# Substitutions in a minibinder against the Rieske domain of NdmD

The starting design was a helical minibinder of 94 residues that could not be placed with confidence on its target, the Rieske domain of the oxidoreductase NdmD from Pseudomonas putida. All structures and binding effects described here were computed, and none was measured experimentally.

Target sequence: WFPIATTEDLPKRHVFHATLLGQEMAIWRDDSGSVNAWENRCPHRGLRLTLGANTGNELRCQYHGWTYESGTGGCTFVPAHRDAPPPNAARVNTFPVREKHGFIWT

Starting binder sequence: HLSLLEVFQLIRKQVLRVYNKLKKNSSKKAQRRAKKVVLRILKKFIKLIKKHGNKKQYRIFKKLYKVAKKESDMLDISESIVEVADSAIKEVQA

A model of the two together, with the target as the first chain:
Amino acid sequence: WFPIATTEDLPKRHVFHATLLGQEMAIWRDDSGSVNAWENRCPHRGLRLTLGANTGNELRCQYHGWTYESGTGGCTFVPAHRDAPPPNAARVNTFPVREKHGFIWT
Amino acid sequence: HLSLLEVFQLIRKQVLRVYNKLKKNSSKKAQRRAKKVVLRILKKFIKLIKKHGNKKQYRIFKKLYKVAKKESDMLDISESIVEVADSAIKEVQA
């Protein structure tokens, strides 16, 4: 397990940028208090998710506004295709995460 | 004249010794002694980490010091310090 962030790095509605062994990550806490450690890459066009927004329960990509669910990383909304279900293949890669002693570990 | 790698290796070695002693005897007296030893180890080597200019590890080990200072059960925090030192070794070698 590697320490990648502190509790103080993850205030509400924030997305923390971290790098571990060359892997860029987006670290964020949802409004329920759950922590996410995600690949910092939107599956749509590869933009860094740390440029987007933590909306509380989802992470929203800056480029086209695709949203991804806390925990699973599954796509929940595609603004250009409001009436279509999100593509199943559009899923953010997630990493194991634990919170201990005021640190976020992955 | 310790290298940054040697600093992390020494932290790992010395705190692991404390952790192993606590696994065998976790009485309140042993916990208080372990706390003093761990804090002394961290204070010494944090200075060396700062001198090497590694801001990331300096901030991490300073936070570990603050957490260890507040803890009464030193077993979990000593294990965490060993894990942090081990990850720092791996990052320096990468």
């Amino acid at each position: 397990w590697f320490p990648i962030a502190t509790t103080e790095d993850l205030p509400k509605r924030h997305v923390f940028h971290a790098t571990l062994l060359g892997q860029e990550m987006a670290i964020w806490r949802d409004d329920s208090g759950s922590v996410n450690a995600w690949e910092n890459r939107c599956p749509h066009r590869g933009l860094r998710l740390t440029l987007g927004a933590n909306t509380g329960n989802e992470l929203r990509c800056q480029y086209h506004g695709w949203t991804y669910e806390s925990g699973t990383g599954g796509c929940t909304f595609v603004p250009a295709h409001r009436d279509a279900p999100p593509p199943n293949a559009a899923r953010v890669n997630t990493f194991p995460v634990r919170e201990k002693h005021g640190f976020i570990w992955t | 004249h310790l290298s940054l790698l040697e600093v992390f290796q020494l932290i790992r070695k010395q705190v692991l010794r404390v952790y192993n002693k606590l696994k065998k005897n976790s009485s309140k007296k042993a916990q208080r002694r372990a706390k003093k030893v761990v804090l002394r180890i961290l204070k010494k080597f944090i200075k060396l980490i700062k001198k090497h200019g590694n801001k990331k590890q300096y901030r991490i080990f300073k936070k570990l010091y603050k957490v260890a200072k507040k803890e009464s059960d030193m077993l979990d925090i000593s294990e965490s310090i060993v894990e942090v030192a081990d990850s720092a070794i791996k990052e320096v070698q990468a």

Each candidate was made by substituting binder residues in the best design so far and was then compared with that design.

## Ser87Ala

Ser87Ala left the binder's predicted hold on the target as it was. The substitution removed a hydroxyl from helix 4 while keeping the side chain small. Neither version had a reliable pose from which to read contacts, and the starting design was retained.

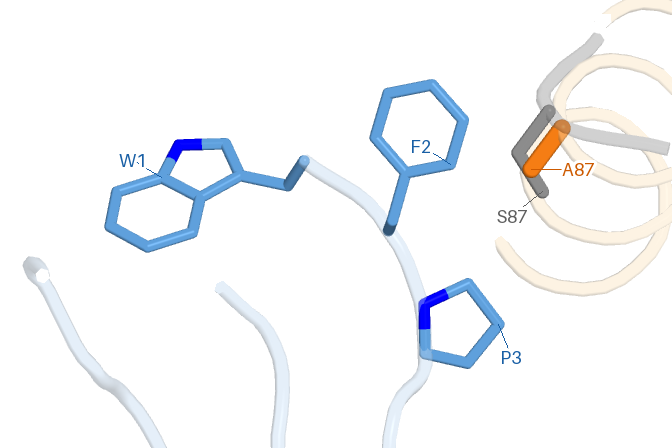
Ser87Ala, with the old side chain in gray, the new one in orange, and target Trp1, Phe2 and Pro3 in blue. Here and below, any dashes link polar atoms that lie close in one sampled model; the text follows the consensus of the predictions, so the two can differ.

## Ser80His

In the calculations, Ser80His appeared to be neutral and was not kept. A larger imidazole replaced a hydroxyl on helix 4, preserving the capacity for hydrogen bonding, but the binder's placement remained uncertain.

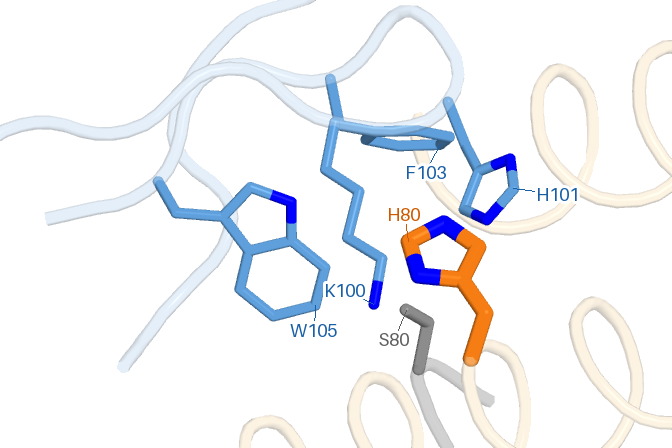
Ser80His with target Lys100, His101, Phe103 and Trp105.

## Ser26Lys

Ser26Lys yielded a binder expected to grip the target about as firmly as the starting design. Adding a long, positively charged side chain to a binder loop did not settle the pose, and the substitution was set aside.

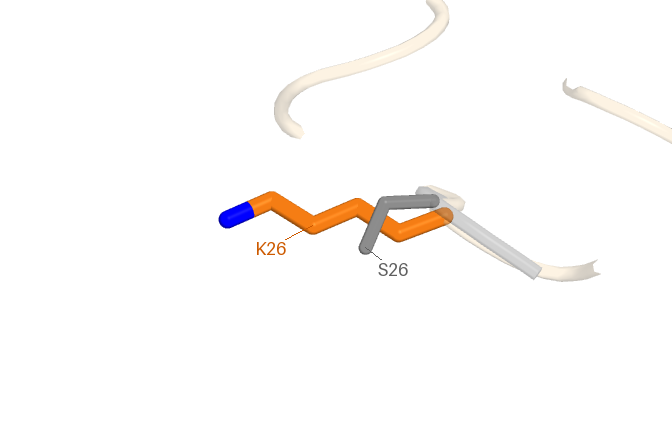
Ser26Lys, with no target residue near enough to be drawn.

## Ile77Asn/Glu83Leu

Ile77Asn/Glu83Leu seemed to hurt predicted binding and was rejected. Within helix 4, one hydrophobic side chain became polar and one acidic side chain became hydrophobic. The changes came together and no dependable pose emerged, so the loss could not be assigned to either.

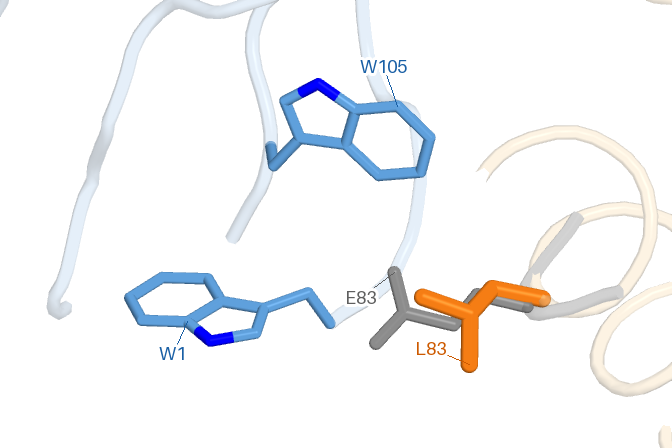
Glu83Leu with target Trp1 and Trp105.

## Ser87Ile

Ser87Ile was predicted to be detrimental to binding and was dropped. Since alanine had been tolerated at this helix 4 position, the bulk or branching of isoleucine may have been responsible, although there were no trustworthy contacts to confirm this.

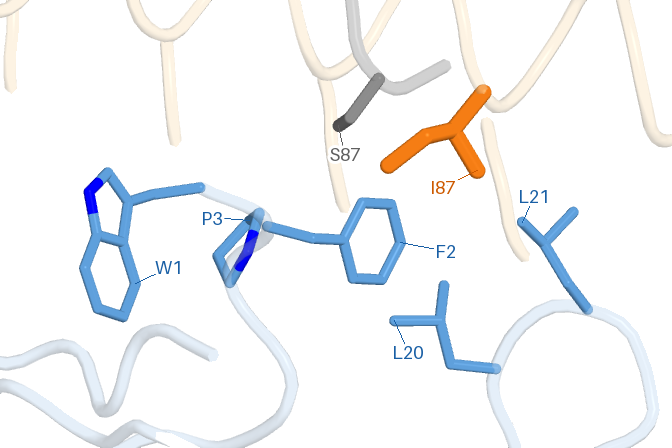
Ser87Ile with target Trp1, Phe2, Pro3, Leu20 and Leu21.

## Val84Phe

With Val84Phe, modelled binding became worse, and the starting design stood. An aromatic ring may have needed more room than this part of helix 4 allowed, but the pose was too uncertain to demonstrate a clash.

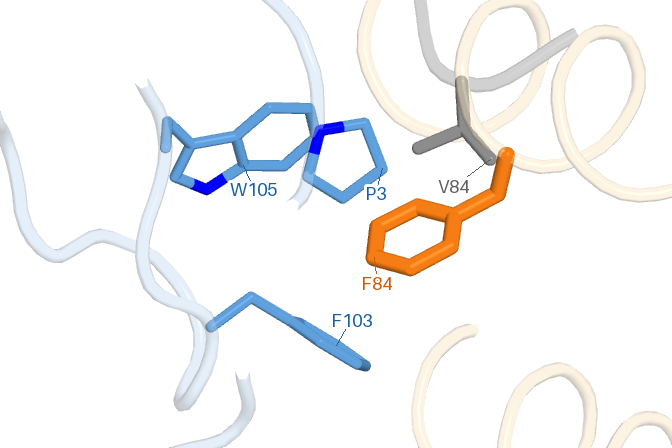
Val84Phe with target Pro3, Phe103 and Trp105.

## Leu64Tyr

Leu64Tyr loosened the computed hold on the target and was discarded. It replaced an aliphatic side chain on helix 3 with a larger ring bearing a hydroxyl. Either size or polarity could have been unfavorable, and the unresolved pose did not distinguish them.

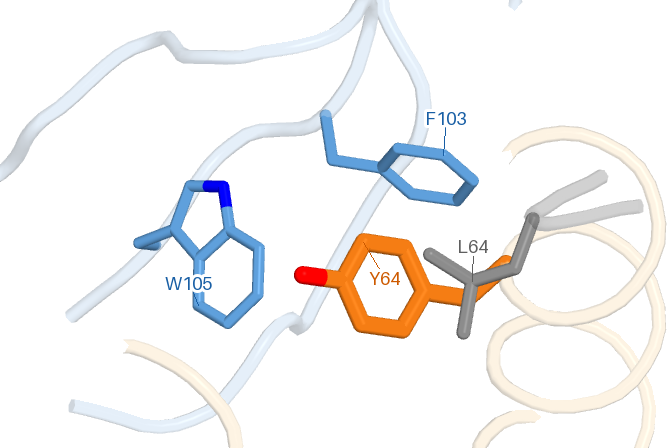
Leu64Tyr with target Phe103 and Trp105.

## Asp76Ser

Asp76Ser appeared to boost predicted binding slightly, and this candidate became the best design so far. Whereas the aspartate version had no settled placement, the binder now adopted a pose in which Ser76, on helix 4, formed a hydrogen bond to His101 in a target loop. A small, neutral hydroxyl probably suited this site better than a carboxylate, which is costly to remove from water.

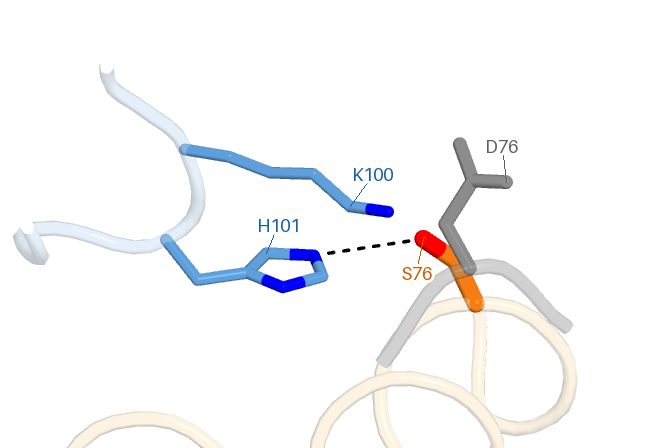
Asp76Ser with target Lys100 and His101.

## Ser87Ala in the Asp76Ser background

Ser87Ala gave a binder modelled to grip just as firmly as the best design so far, and it was not adopted. Serine and alanine both rested against Phe2 in a target strand, suggesting that this contact did not need the hydroxyl.

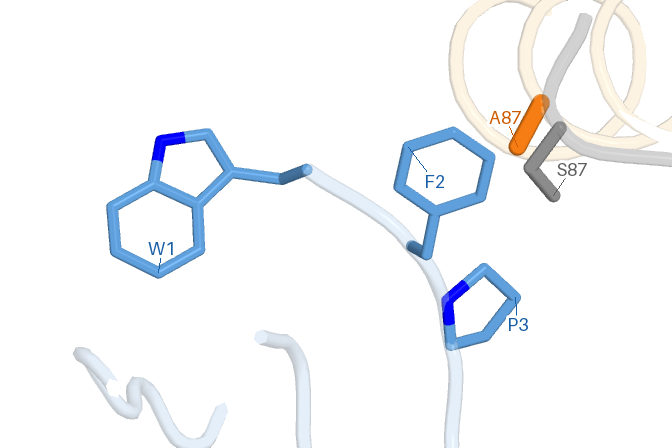
Ser87Ala with target Trp1, Phe2 and Pro3.

## Ser78Ile/Ala88His

Ser78Ile/Ala88His seemed to harm computed binding and was rejected. Neither original helix 4 residue had touched the target consistently, yet enlarging both left the binder without a reliable pose. Disturbed packing within the binder was one possibility, but the contacts did not explain the result or single out either substitution.

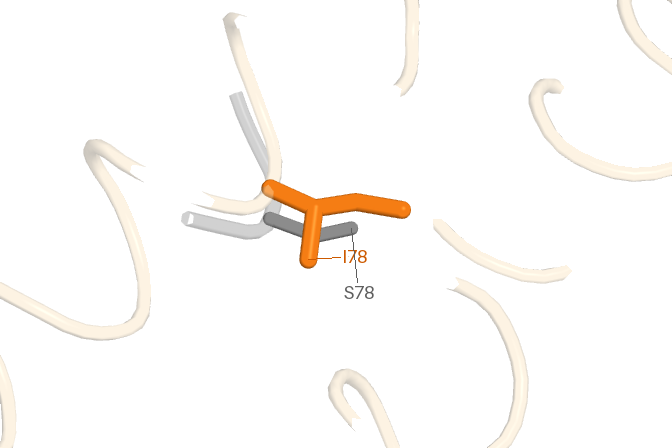
Ser78Ile, with no target residue close enough to be shown.

## Leu10Lys/Ser87Ala

Leu10Lys/Ser87Ala was likely neutral for predicted binding and was not carried forward. Binder position 10, on helix 1, made no lasting target contact as either residue, while Ala87 lay against target Phe2 as serine had.

Elsewhere, binder Arg59 gained a hydrogen bond to target Thr6, and binder Lys63 packed against the same residue. The hydrogen bond from binder Lys56 to the backbone of target Thr19 was lost, as was the packing of binder Ile60 and Lys90 against target Pro3 and Phe2, respectively. These gains and losses may have offset one another.

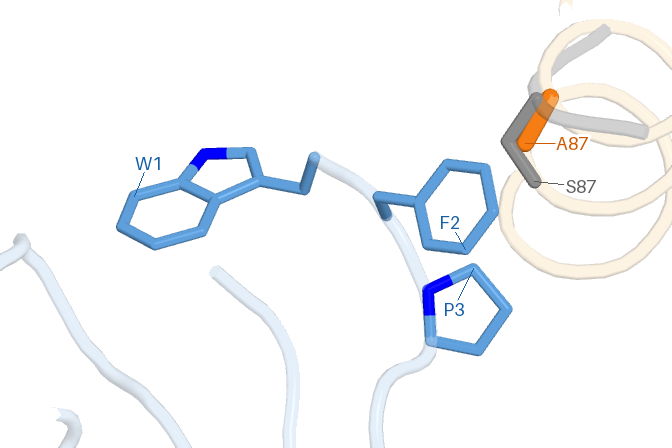
Ser87Ala shown beside target Trp1, Phe2 and Pro3.

## Ile60Tyr/Ser80Asp

With Ile60Tyr/Ser80Asp, predicted binding became far better, and the candidate took over as the best design so far. On helix 3, Ile60 had contacted target Pro3 and Phe103; Tyr60 kept these partners and also reached target Thr6. An aromatic ring offers a broad face well suited to proline and phenylalanine. On helix 4, Asp80 preserved the serine's hydrogen bond to target His101 and its contact with Trp105, while adding packing and a salt bridge with target Lys100.

Binder Arg59 also gained a hydrogen bond to target Thr6, and binder Lys63 and Ser87 came against target Thr6 and Pro3, respectively. Hydrogen bonds from binder Lys56 to the target Thr19 backbone and from binder Ser76 to target His101 disappeared, along with the contact between binder Glu91 and target Leu20. This candidate alone could not show which substitution produced the gain.

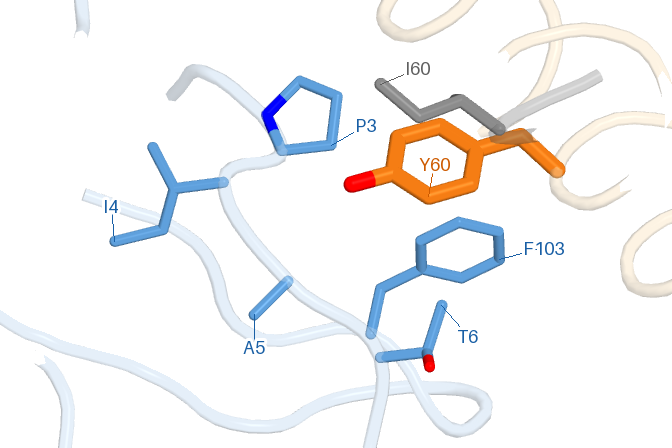
Ile60Tyr with target Pro3, Ile4, Ala5, Thr6 and Phe103.

## Asp80Ser

Asp80Ser tightened the predicted hold further and was carried forward. Restoring serine gave up the salt bridge and packing with target Lys100, but kept the hydrogen bond to target His101 and the contact with Trp105. Binder Ser76 also regained its hydrogen bond to target His101. The salt bridge had perhaps failed to repay the cost of partly burying a charge.

The new best design so far differed from the Asp76Ser candidate only by Ile60Tyr, which isolated the tyrosine as the source of the preceding large gain.

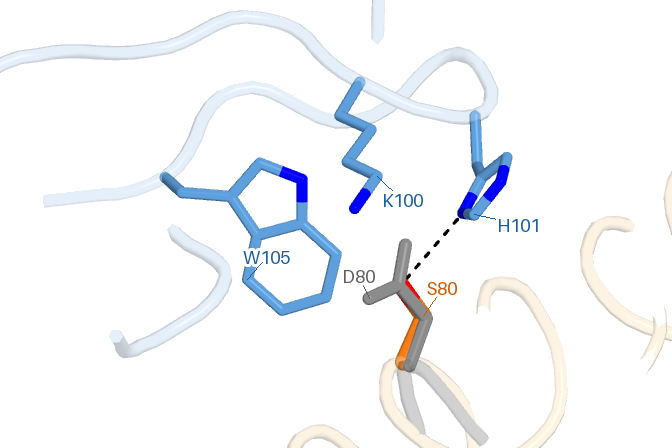
Asp80Ser with target Lys100, His101 and Trp105.

## Val84Ile

Val84Ile appeared neutral in the calculations, and valine was retained. Both residues lay against target Pro3 and Trp105, with isoleucine extending to Phe103. Binder Glu79 gained a salt bridge to target Lys100 and binder Ser80 packed against target His101, but binder Arg59 lost its hydrogen bond to target Thr6 and binder Ser87 its contact with target Phe2. The site seemed to accept a little more bulk, although phenylalanine had fared worse in the starting design.

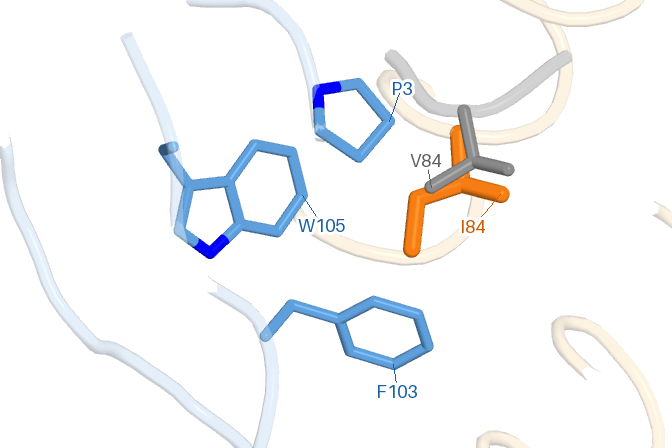
Val84Ile with target Pro3, Phe103 and Trp105.

## Ile77Leu/Lys90Ala

Ile77Leu/Lys90Ala yielded a binder expected to grip about as firmly as the best design so far, which stayed in place. Leucine contacted target His101 as isoleucine had, while shortening Lys90, farther along helix 4, removed its contact with target Phe2. Binder Ser87 also parted from Phe2, and binder Ser76 lost its hydrogen bond to target His101. Unless the substitutions compensated for each other, these interactions contributed little in this background.

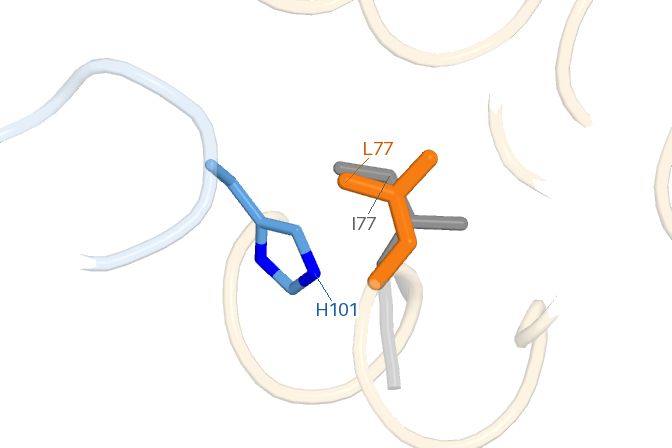
Ile77Leu with target His101.

## Tyr60Phe

Tyr60Phe seemed neutral for modelled binding, so tyrosine was kept. Phenylalanine preserved the packing against target Pro3, Thr6 and Phe103, and replaced the tyrosine's hydrogen bond to the target Ala5 backbone with a packing contact on that residue. Binder Lys63 no longer touched target Thr6. The aromatic ring therefore appeared to matter more than its hydroxyl.

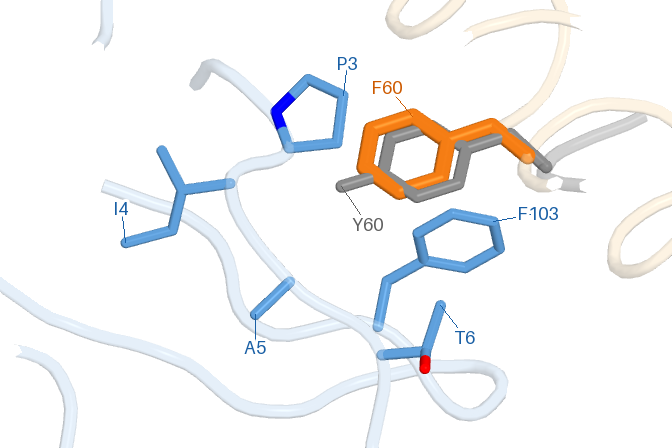
Tyr60Phe with target Pro3, Ile4, Ala5, Thr6 and Phe103.

## Glu83Tyr

Glu83Tyr was predicted to be neutral relative to the best design so far and was not adopted. Glutamate on helix 4 already lay against target Trp105, plausibly through its methylene groups, and the aromatic replacement found no additional partner.

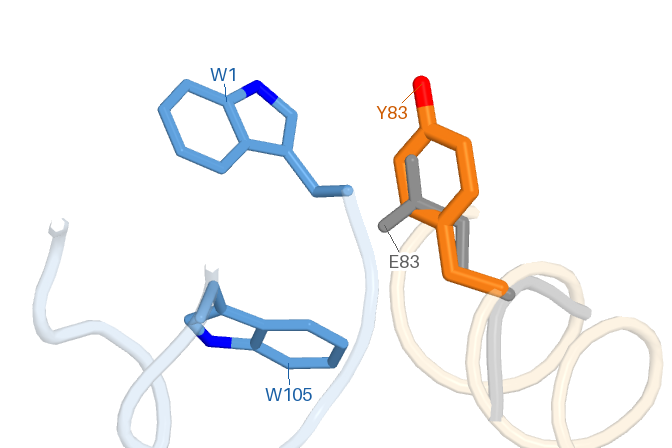
Glu83Tyr with target Trp1 and Trp105.

## Glu83Met

With Glu83Met, computed binding stayed about where it was, and glutamate remained. Methionine maintained the contact with target Trp105, while binder Ser80 gained packing against target His101 and binder Ser87 lost it against target Phe2. Together with the tyrosine result, this suggested that the charge at position 83 mattered little.

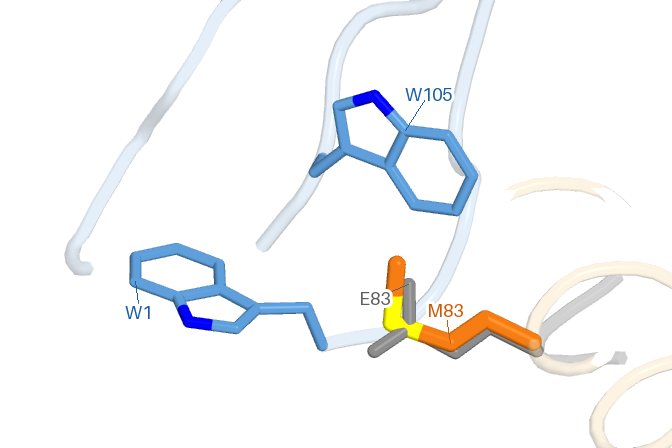
Glu83Met with target Trp1 and Trp105.

## The Ile60Tyr/Asp76Ser design and the preferences of the target

The best design overall carried Ile60Tyr/Asp76Ser. It was predicted to bind far better than the starting design, with an interface modelled at moderate confidence.

Final binder sequence: HLSLLEVFQLIRKQVLRVYNKLKKNSSKKAQRRAKKVVLRILKKFIKLIKKHGNKKQYRYFKKLYKVAKKESDMLSISESIVEVADSAIKEVQA

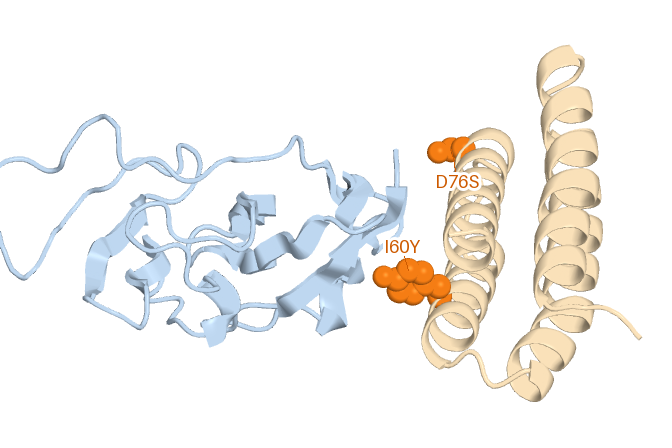
The whole final complex, with the target in pale blue, the binder in pale orange, and the Ile60Tyr/Asp76Ser side chains as orange spheres.

Helices 3 and 4 carried the interface. On helix 3, the predictions most clearly favored an aromatic residue at position 60, either tyrosine or phenylalanine, covering target Pro3, Thr6 and Phe103. Nearby, binder Leu64 met target Phe103, and binder Val67 met target His101. Binder Arg59 and Lys63 formed salt bridges with target Asp9 and Glu8, respectively, although neither was tested by substitution.

On helix 4, the predictions favored small, neutral serine over aspartate beside target His101, slightly at position 76 and plainly at position 80, even though Asp80 offered a salt bridge. They were compatible with isoleucine or leucine at position 77, valine or isoleucine at position 84 against target Pro3 and Trp105, and serine or alanine at position 87 against target Phe2. Position 83 accepted glutamate, tyrosine or methionine against target Trp105.

The predictions argued against Leu64Tyr, Val84Phe and Ser87Ile, all examined only in the poorly placed starting design, and against the pairs Ile77Asn/Glu83Leu and Ser78Ile/Ala88His. Overall, they favored an aromatic ring at binder position 60, moderately sized aliphatic residues around it, and small, uncharged side chains facing the target's His101 loop.